At the heart of this site sits a histidine, the target's one imidazole among leucine, isoleucine, phenylalanine and alanine, with aspartates and an arginine close by. The target is Regulator of sigma D, from a hydrothermal vent metagenome, and the binder is a nanobody. Structures and outcomes here are all computed: no effect has been tested at the bench, and each is a model's prediction.

Target sequence: MTTDITAGTDRRGRSREKLATLVKTRSETLSLYTELVNQRPFEGDEVTNEALQEFCQALIDYAASAHFQLYRLISDKLERRNPVLEVADKVYPQIIHTTDMILRFNDKYDAVDLTNGGNETLSLLDADLSNLGETLAERIQLEDQVIGAMTGQMH

Starting nanobody: QVQLVESGGGSVQPGGSLRLSCVVSGYNIIIRLAGWFRQVPGKGLEWVSGILISKGIPYYADSVKGRFTISQDNAKNTVYLQMNSLKPEDTAMYYCAALIRDLDTGQAYQYWGKGTQVTVSS

Folding the sequences together gives this model.
Amino acid sequence: MTTDITAGTDRRGRSREKLATLVKTRSETLSLYTELVNQRPFEGDEVTNEALQEFCQALIDYAASAHFQLYRLISDKLERRNPVLEVADKVYPQIIHTTDMILRFNDKYDAVDLTNGGNETLSLLDADLSNLGETLAERIQLEDQVIGAMTGQMH
Amino acid sequence: QVQLVESGGGSVQPGGSLRLSCVVSGYNIIIRLAGWFRQVPGKGLEWVSGILISKGIPYYADSVKGRFTISQDNAKNTVYLQMNSLKPEDTAMYYCAALIRDLDTGQAYQYWGKGTQVTVSS
């Protein structure tokens, strides 16, 4: 006889599909980041430009989706004293900061055409990607604290 | 003081349409990301849609793709959610949320409205 008693997992309001989607979009974004930085030193060529634009699209999709999905847990005030809420309250200001930094990068580089002469944007790209990499590493650590609390809700 | 005020909720029959509005007010701010969440009583909060304000790029939860459209009017600091082909399962309290940078401090904060009720029933 098979029983469908999974109420504890379902009652914590966490869908495995939504968590898997967050992790998948994060992994995709990190792969594209790696592909882009592996083209150092950067040339103003079409390959680099296409890699940058593909990365920018994935980056914003990840950052926007993760921001809204993680934030819904913080705003569910009907489930006060939830361990996930305690972790999220602690790390959420830092998550907001990383979202803003990611959006600043995207404002600068989305729709940029590196092949159109002028090396001013191209000359900044290397340092800006290094700074973004540090922001992404911090963001991942913050997200993993929330994800860890979500999976720990099964206690 | 930053405030988000939703409007446009109401009751409609299945297949009907509603347009929600979210007016953002505040001094010396930049709206970065805005979106809509919904909550059925006794259930968790569900993300519905978001928009990257600087580029106008929309994002949708799978459950609303093709039926809902998010848009913006930056001159009015307003975000809209056009909801078409409404279903009974869309019945919820709808909340506007926005990530807003305060230009005086250089820091960003998340703000929420008080919600507007949408009811879809025969």

Residues are numbered sequentially along each chain as shown, not by an antibody scheme.

The histidine is H67. Around it the target offers a greasy patch (I60, A64, F68, I96, L103), an acidic group (D61, D100, D107, D110) and one basic residue, R104. In the starting model, the nanobody's L33, in CDR1, and L99, in CDR3, rest against H67. Its R32 pairs with D100 and D107, L52 covers I60, and R101 pairs with D100 while lying near the like-charged R104.

## L33Y with K55L

This mutant makes two changes. L33, in CDR1, sits against the target's A64, H67 and F68; K55, in CDR2, only grazes N106 and D110. The mutant ranks far worse than the parent sequence, which stays as it is. The model finds no pose it trusts, so there are no new contacts to read. Tyrosine is bulkier and more polar than leucine, which may suit a greasy pocket poorly, but K55L arrives with it and the two effects cannot be separated.

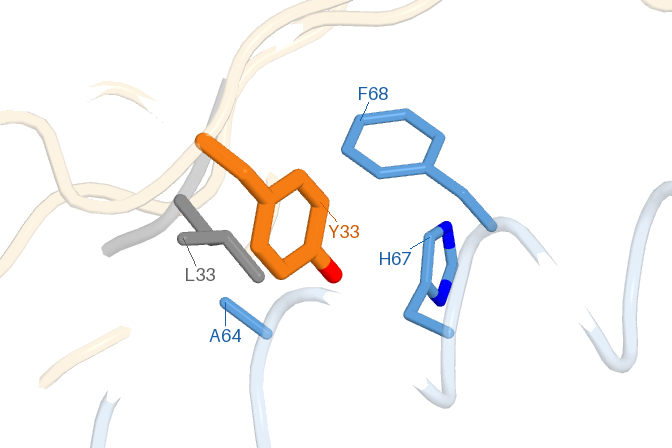
L33Y beside the target's A64, H67 and F68, with the old side chain in gray, the new one in orange and the target in blue. These views use one predicted model apiece and draw its polar contacts as dashes; some don't hold up in repeat predictions, and the text doesn't count them.

## G106P

G106 lies in CDR3 and makes only slight contact with the target's R104. The change to proline leaves the ranking about the same, and the parent sequence is kept. P106 now makes a hydrogen bond to R104 through its backbone. Proline brings no charge to meet the arginine, which may be why the calculation sees little difference.

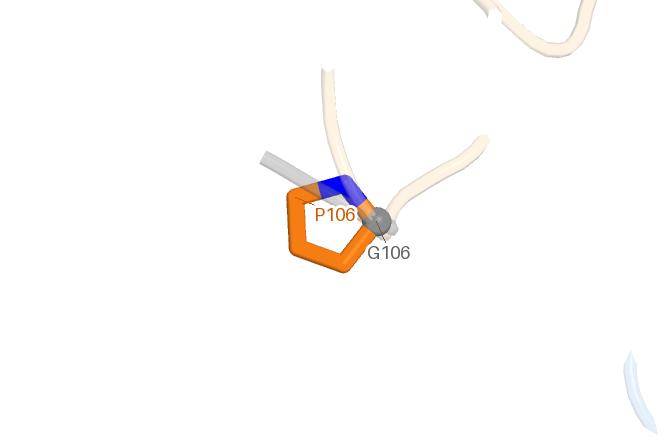
G106P in CDR3, with no target residue close enough to be drawn.

## R32K with I57R

R32, in CDR1, pairs with the target's D100 and D107 and lies along L103. I57, in CDR2, has no lasting contact with the target. With both changed, the mutant ranks better, and K32 and R57 enter the parent sequence. K32 keeps L103 and the salt bridge with D107 but gives up D100, while R57 forms a new salt bridge with D61. Placing a positive charge near that aspartate probably helps, though this mutant alone cannot divide the credit.

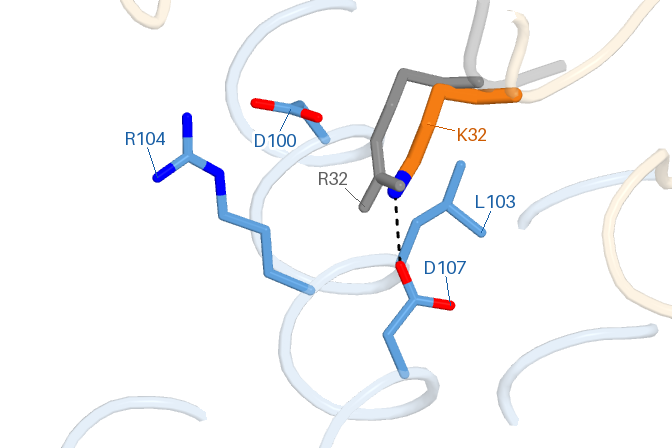
R32K beside the target's D100, L103, R104 and D107.

## L52G

L52, in CDR2, covers the target's I60. Replacing it with glycine removes the whole side chain. The mutant comes out far behind in the prediction, and the parent sequence stands. G52 holds nothing, and the binder shifts: L33 moves onto I60 and loses H67, W47 trades F68 for D61, F37 reaches Q69, and K32 leaves L103. The likely reason is the loss of greasy surface over I60.

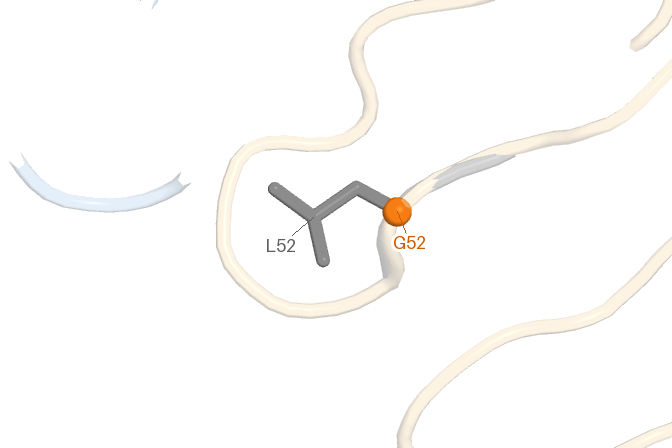
L52G, with the old binder laid onto the new pose.

## L33G

Here L33 is changed by itself. In the current parent sequence it sits against the target's H67, F68 and L103, and glycine takes all of that away. The calculation strongly disfavors the mutant, so L33 remains. G33 has no steady partner, and the backbone hydrogen bond from the binder's G106 to R104 also disappears. With no side chain left to fill the greasy patch, a large penalty is unsurprising.

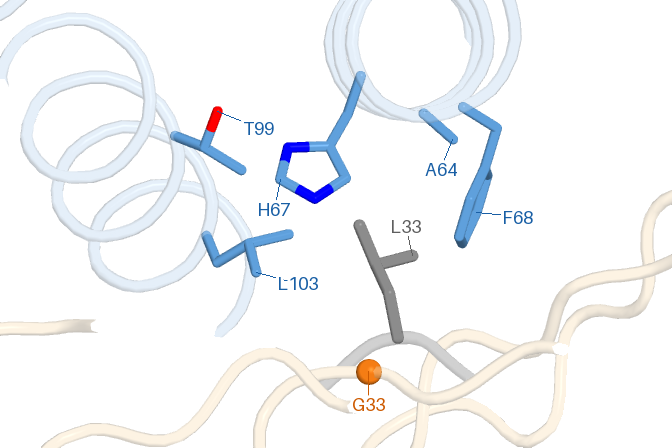
L33G beside the target's A64, H67, F68, T99 and L103.

## G35H with G50V

Both glycines, G35 in CDR1 and G50 in CDR2, come no nearer the target than a light touch on F68. This mutant gives each a side chain. It ranks far worse than the parent sequence, which is retained. No trustworthy pose emerges, so the new contacts are unknown. Added bulk where there was none may be the trouble, but the pair does not show which change matters more.

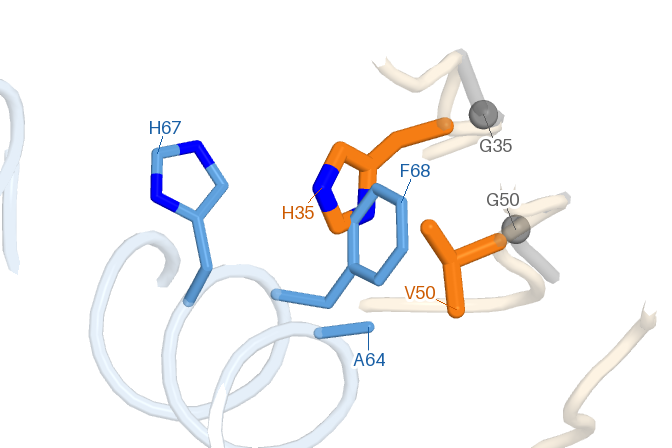
G35H and G50V laid onto the earlier pose, near the target's A64, H67 and F68.

## G50I with A108R

G50 is changed again, this time to isoleucine, together with A108 in CDR3, which rests against the target's D100. The mutant falls far behind in the prediction, and neither change is kept. Once more the model settles on no reliable pose. Arginine might be expected to welcome D100, but the target's R104 is close by and carries the same charge as the newcomer. That is one possible reason; the bulk added at G50 is another.

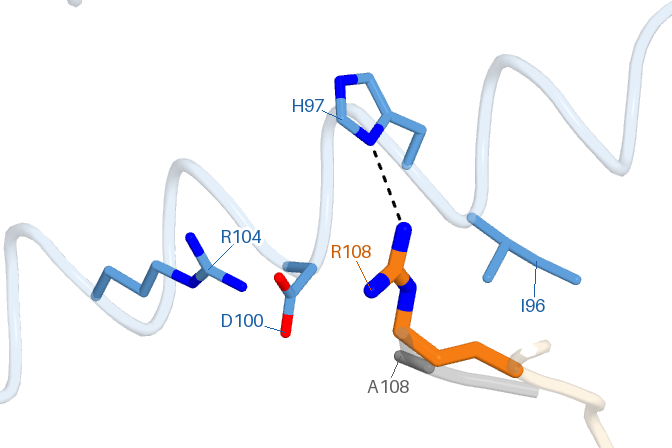
A108R near the target's I96, D100 and R104.

## L99Y

L99, in CDR3, lies against the target's H67 and T99. The change is to tyrosine, larger and able to hydrogen-bond. The mutant ranks worse, and L99 stays. Y99 is hardly idle: its side chain hydrogen-bonds to the backbone of I96 and covers I96, T99, D100 and L103. Yet the binder shifts, and L33 loses both H67 and F68 while K32 loses L103. The larger ring may gain its own contacts at its neighbors' expense.

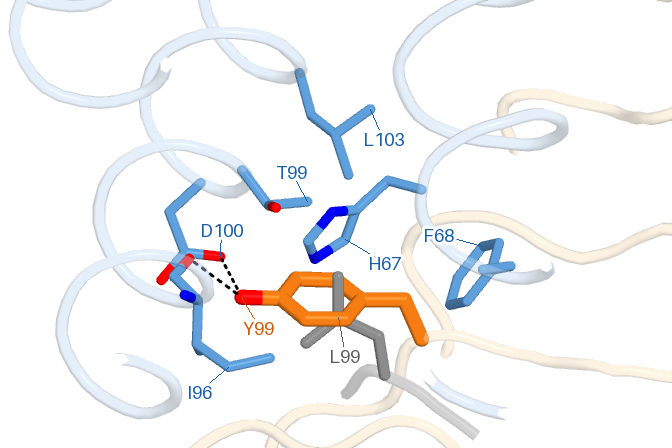
L99Y beside the target's H67, I96, T99, D100 and L103.

## K32R with I100V

This mutant returns position 32 to arginine and trims I100, a CDR3 residue with no steady target contact, to valine. K32 lies along the target's L103 and pairs with D107. The ranking is about the same, and the parent sequence keeps K32 and I100. R32 makes the same two contacts as the lysine, and V100 still touches nothing lastingly. Both residues at 32 are positively charged, which fits the small difference.

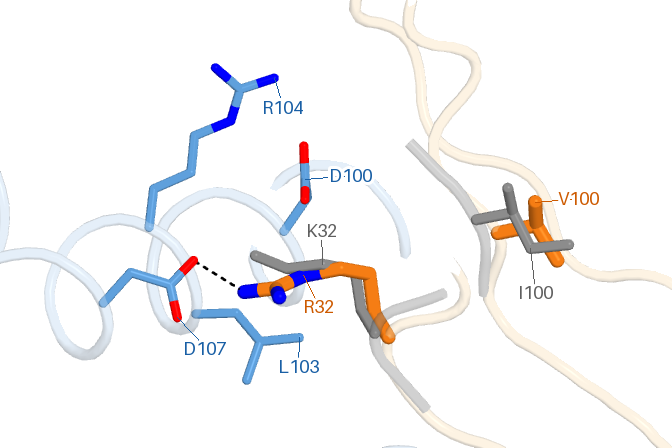
K32R beside the target's D100, L103, R104 and D107.

## G106D

G106 in the parent sequence reaches the target's R104 only through a backbone hydrogen bond. The change gives it an acidic side chain. The calculation favors this mutant, and D106 is carried forward. D106 forms a salt bridge with R104, while L33 loses its contact with F68. Because this is a single change, the gain belongs to it, and opposite charges are the natural explanation.

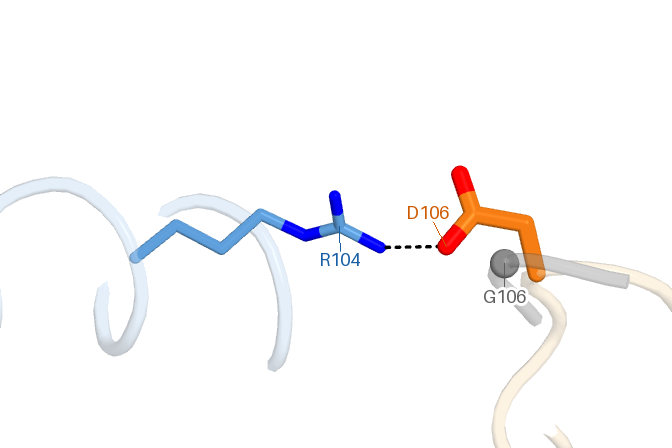
G106D beside the target's R104.

## A34I with R57H

A34, in CDR1, just brushes the target's F68, while R57 holds its salt bridge with D61. Isoleucine and histidine replace them. The mutant ranks worse, and the parent sequence keeps both residues. I34 has no steady contact; H57 turns to D110, with a hydrogen bond and close packing. The pose shifts, and Y59 loses its hydrogen bond to D61. Giving up a firm positive charge beside D61 may contribute, but A34I could share the blame.

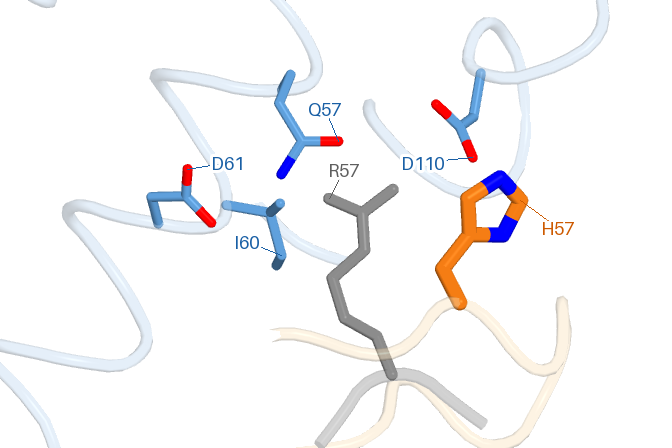
R57H near the target's Q57, I60, D61 and D110.

## Y59R with L99F

Y59, in CDR2, hydrogen-bonds to the target's D61 and rests on A64; L99 covers H67, I96 and T99. Both change here. The mutant comes out far behind, and both original residues remain. R59 forms a salt bridge with D61 but loses A64, while F99 keeps all of the leucine's contacts and adds D100 and L103. Elsewhere L33 regains F68, but L45 leaves S75 and S54 loses its hydrogen bond to D107. These contacts do not account for so large a drop, nor do they say which change causes it.

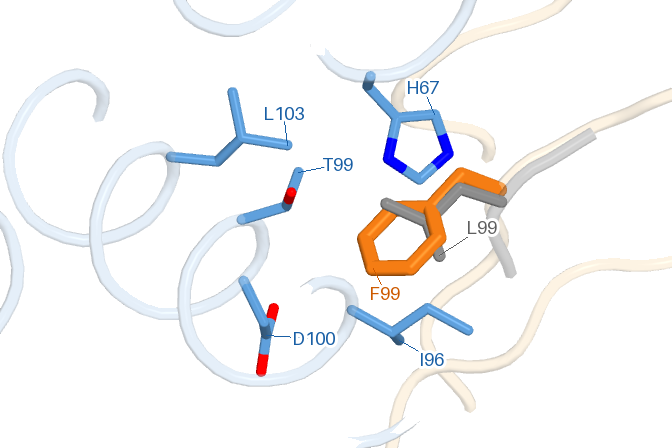
L99F beside the target's H67, I96, T99, D100 and L103.

## L33I with L52V

Two greasy residues are swapped for branched relatives. L33 lies against the target's A64, H67 and L103, and L52 against I60. The mutant comes out ahead in the prediction, so I33 and V52 join the parent sequence. I33 touches H67, F68 and L103, and V52 stays on I60. Around them K32 pairs with D100, K55 reaches I60 and Y59 meets F68. Both changes preserve the greasy character the patch seems to need; which one helps more is unknown.

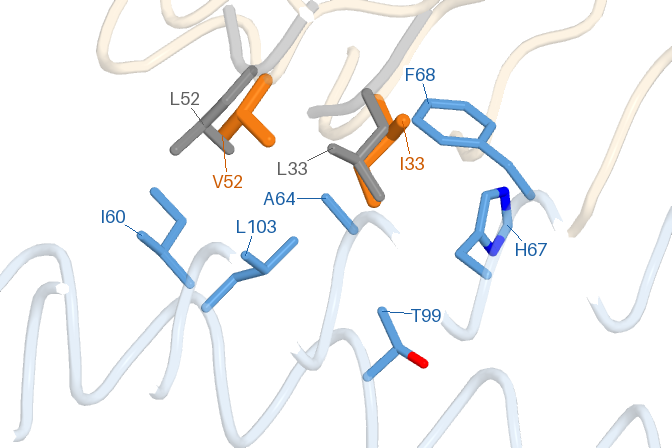
L33I and L52V among the target's I60, A64, H67, F68 and L103.

## A34Q with L99V

A34 still only skims the target's F68, and L99 covers H67, I96 and T99. Glutamine and valine take their places. The mutant ranks about level with the parent sequence, which is unchanged. Q34 touches F68 as lightly as before. V99 keeps only I96, as expected of a shorter side chain, while I33 gains A64 but loses L103, Q110 gains I96, and Y59 loses F68. Contacts won and lost may roughly cancel.

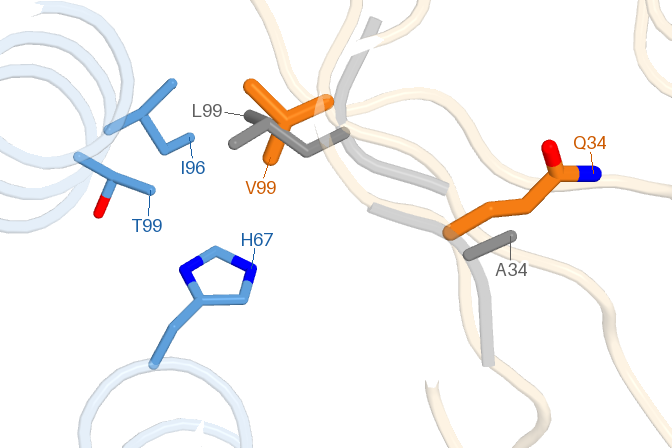
L99V and A34Q near the target's H67, I96 and T99.

## L99Y with D106S

Tyrosine is tried again at 99, now alongside serine in place of D106, whose salt bridge holds the target's R104. The mutant is heavily disfavored by the calculation, and the parent sequence keeps L99 and D106. Y99 covers H67, I96, T99 and L103 and hydrogen-bonds to the backbone of I96. S106 scarcely meets R104. The pose shifts, and K32 loses D100, K55 loses I60 and R101 loses R104. Losing the charge pair probably hurts, but the tyrosine may hurt too.

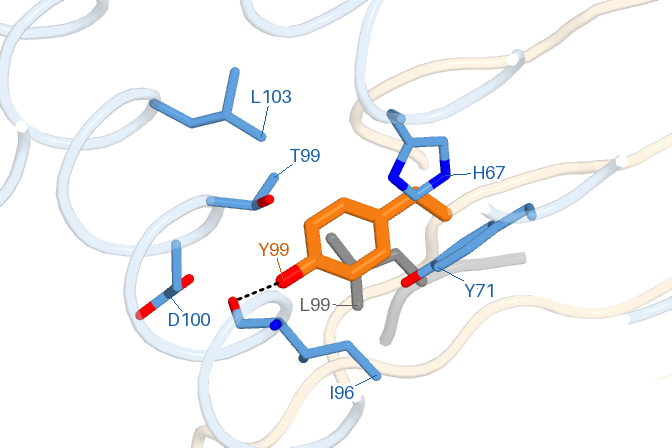
L99Y beside the target's H67, Y71, I96, T99, D100 and L103.

## A34L with V52I

A34 gains a larger greasy side chain, and V52, which covers the target's I60, grows by one carbon. The outcome is about even, and the parent sequence stays put. L34 still has only a light touch on F68. I52 spreads over I60, A64 and L103, but K55 loses its contact with I60. The added greasy contact at 52 may be offset by that loss.

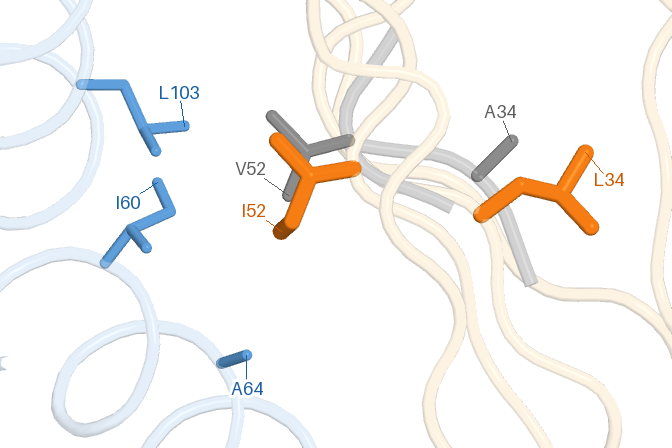
V52I and A34L near the target's I60, A64 and L103.

## G35Y

G35 has no steady contact with the target, and tyrosine gives it a large aromatic side chain. The mutant ranks worse, and the glycine stays. Y35 itself looks well placed, with a hydrogen bond to H67 and packing on H67 and F68. Meanwhile K32 loses D100, K55 loses I60 and L99 loses I96. The bulk of the ring may disturb these neighbors, so local gains do not carry the whole interface.

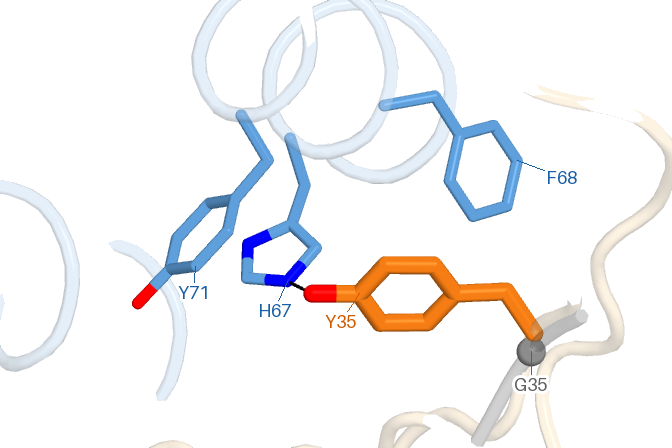
G35Y beside the target's H67, F68 and Y71.

## A108R

Arginine returns at 108, this time alone. The alanine rests on the target's D100. The mutant ranks far worse, and A108 is kept. R108 does form a salt bridge with D100 and touches I96, but it lies near the like-charged R104. K55 loses I60, L99 loses T99 and R101 loses R104. Repulsion from R104 is a plausible part of the cost.

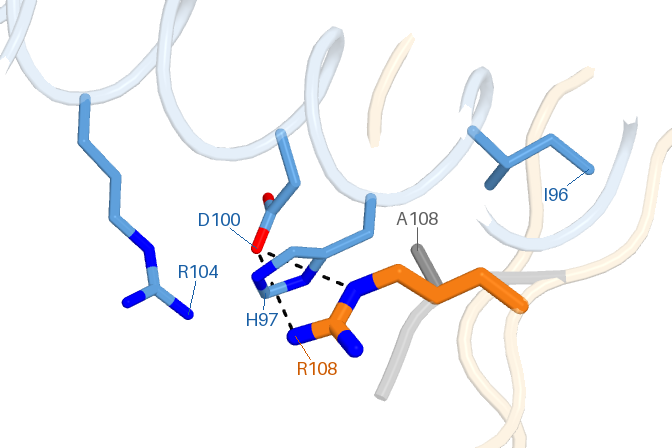
A108R beside the target's I96, D100 and R104.

## The resulting design and what the target wants

The best design is the parent sequence as it now stands, with R32K, L33I, L52V, I57R and G106D. It ranks far better than the starting nanobody, and its modelled interface is confident.

Final sequence: QVQLVESGGGSVQPGGSLRLSCVVSGYNIIIKIAGWFRQVPGKGLEWVSGIVISKGRPYYADSVKGRFTISQDNAKNTVYLQMNSLKPEDTAMYYCAALIRDLDTDQAYQYWGKGTQVTVSS

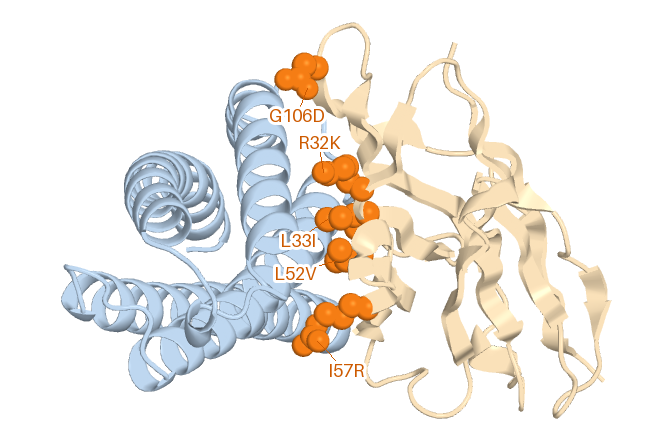
The whole final complex, with the target in pale blue, the binder in pale orange and the side chains that differ from the start as orange spheres.

The predictions favor a greasy center. Position 33 needs a branched aliphatic side chain over H67, F68 and L103: glycine there costs a great deal, and tyrosine fails in company with K55L. Position 52 wants the same over I60, where valine and isoleucine look interchangeable and glycine does badly. At 99, leucine serves well and valine may do, while tyrosine ranks worse even alone; phenylalanine was seen only beside Y59R, so it remains open.

Around that center, charge should be matched. An acid at 106 for R104 has the clearest support. A positive residue at 32 suits D100 and D107, with little to choose between lysine and arginine. Arginine at 57 facing D61 is favored, though it was always changed in company.

The predictions advise against arginine at 108, despite the nearby D100, and against tyrosine at 35. Bulk at 50 is suspect but never isolated. Position 34 seems tolerant of glutamine or leucine, with isoleucine unresolved. A new contact is worth having only if its neighbors keep theirs.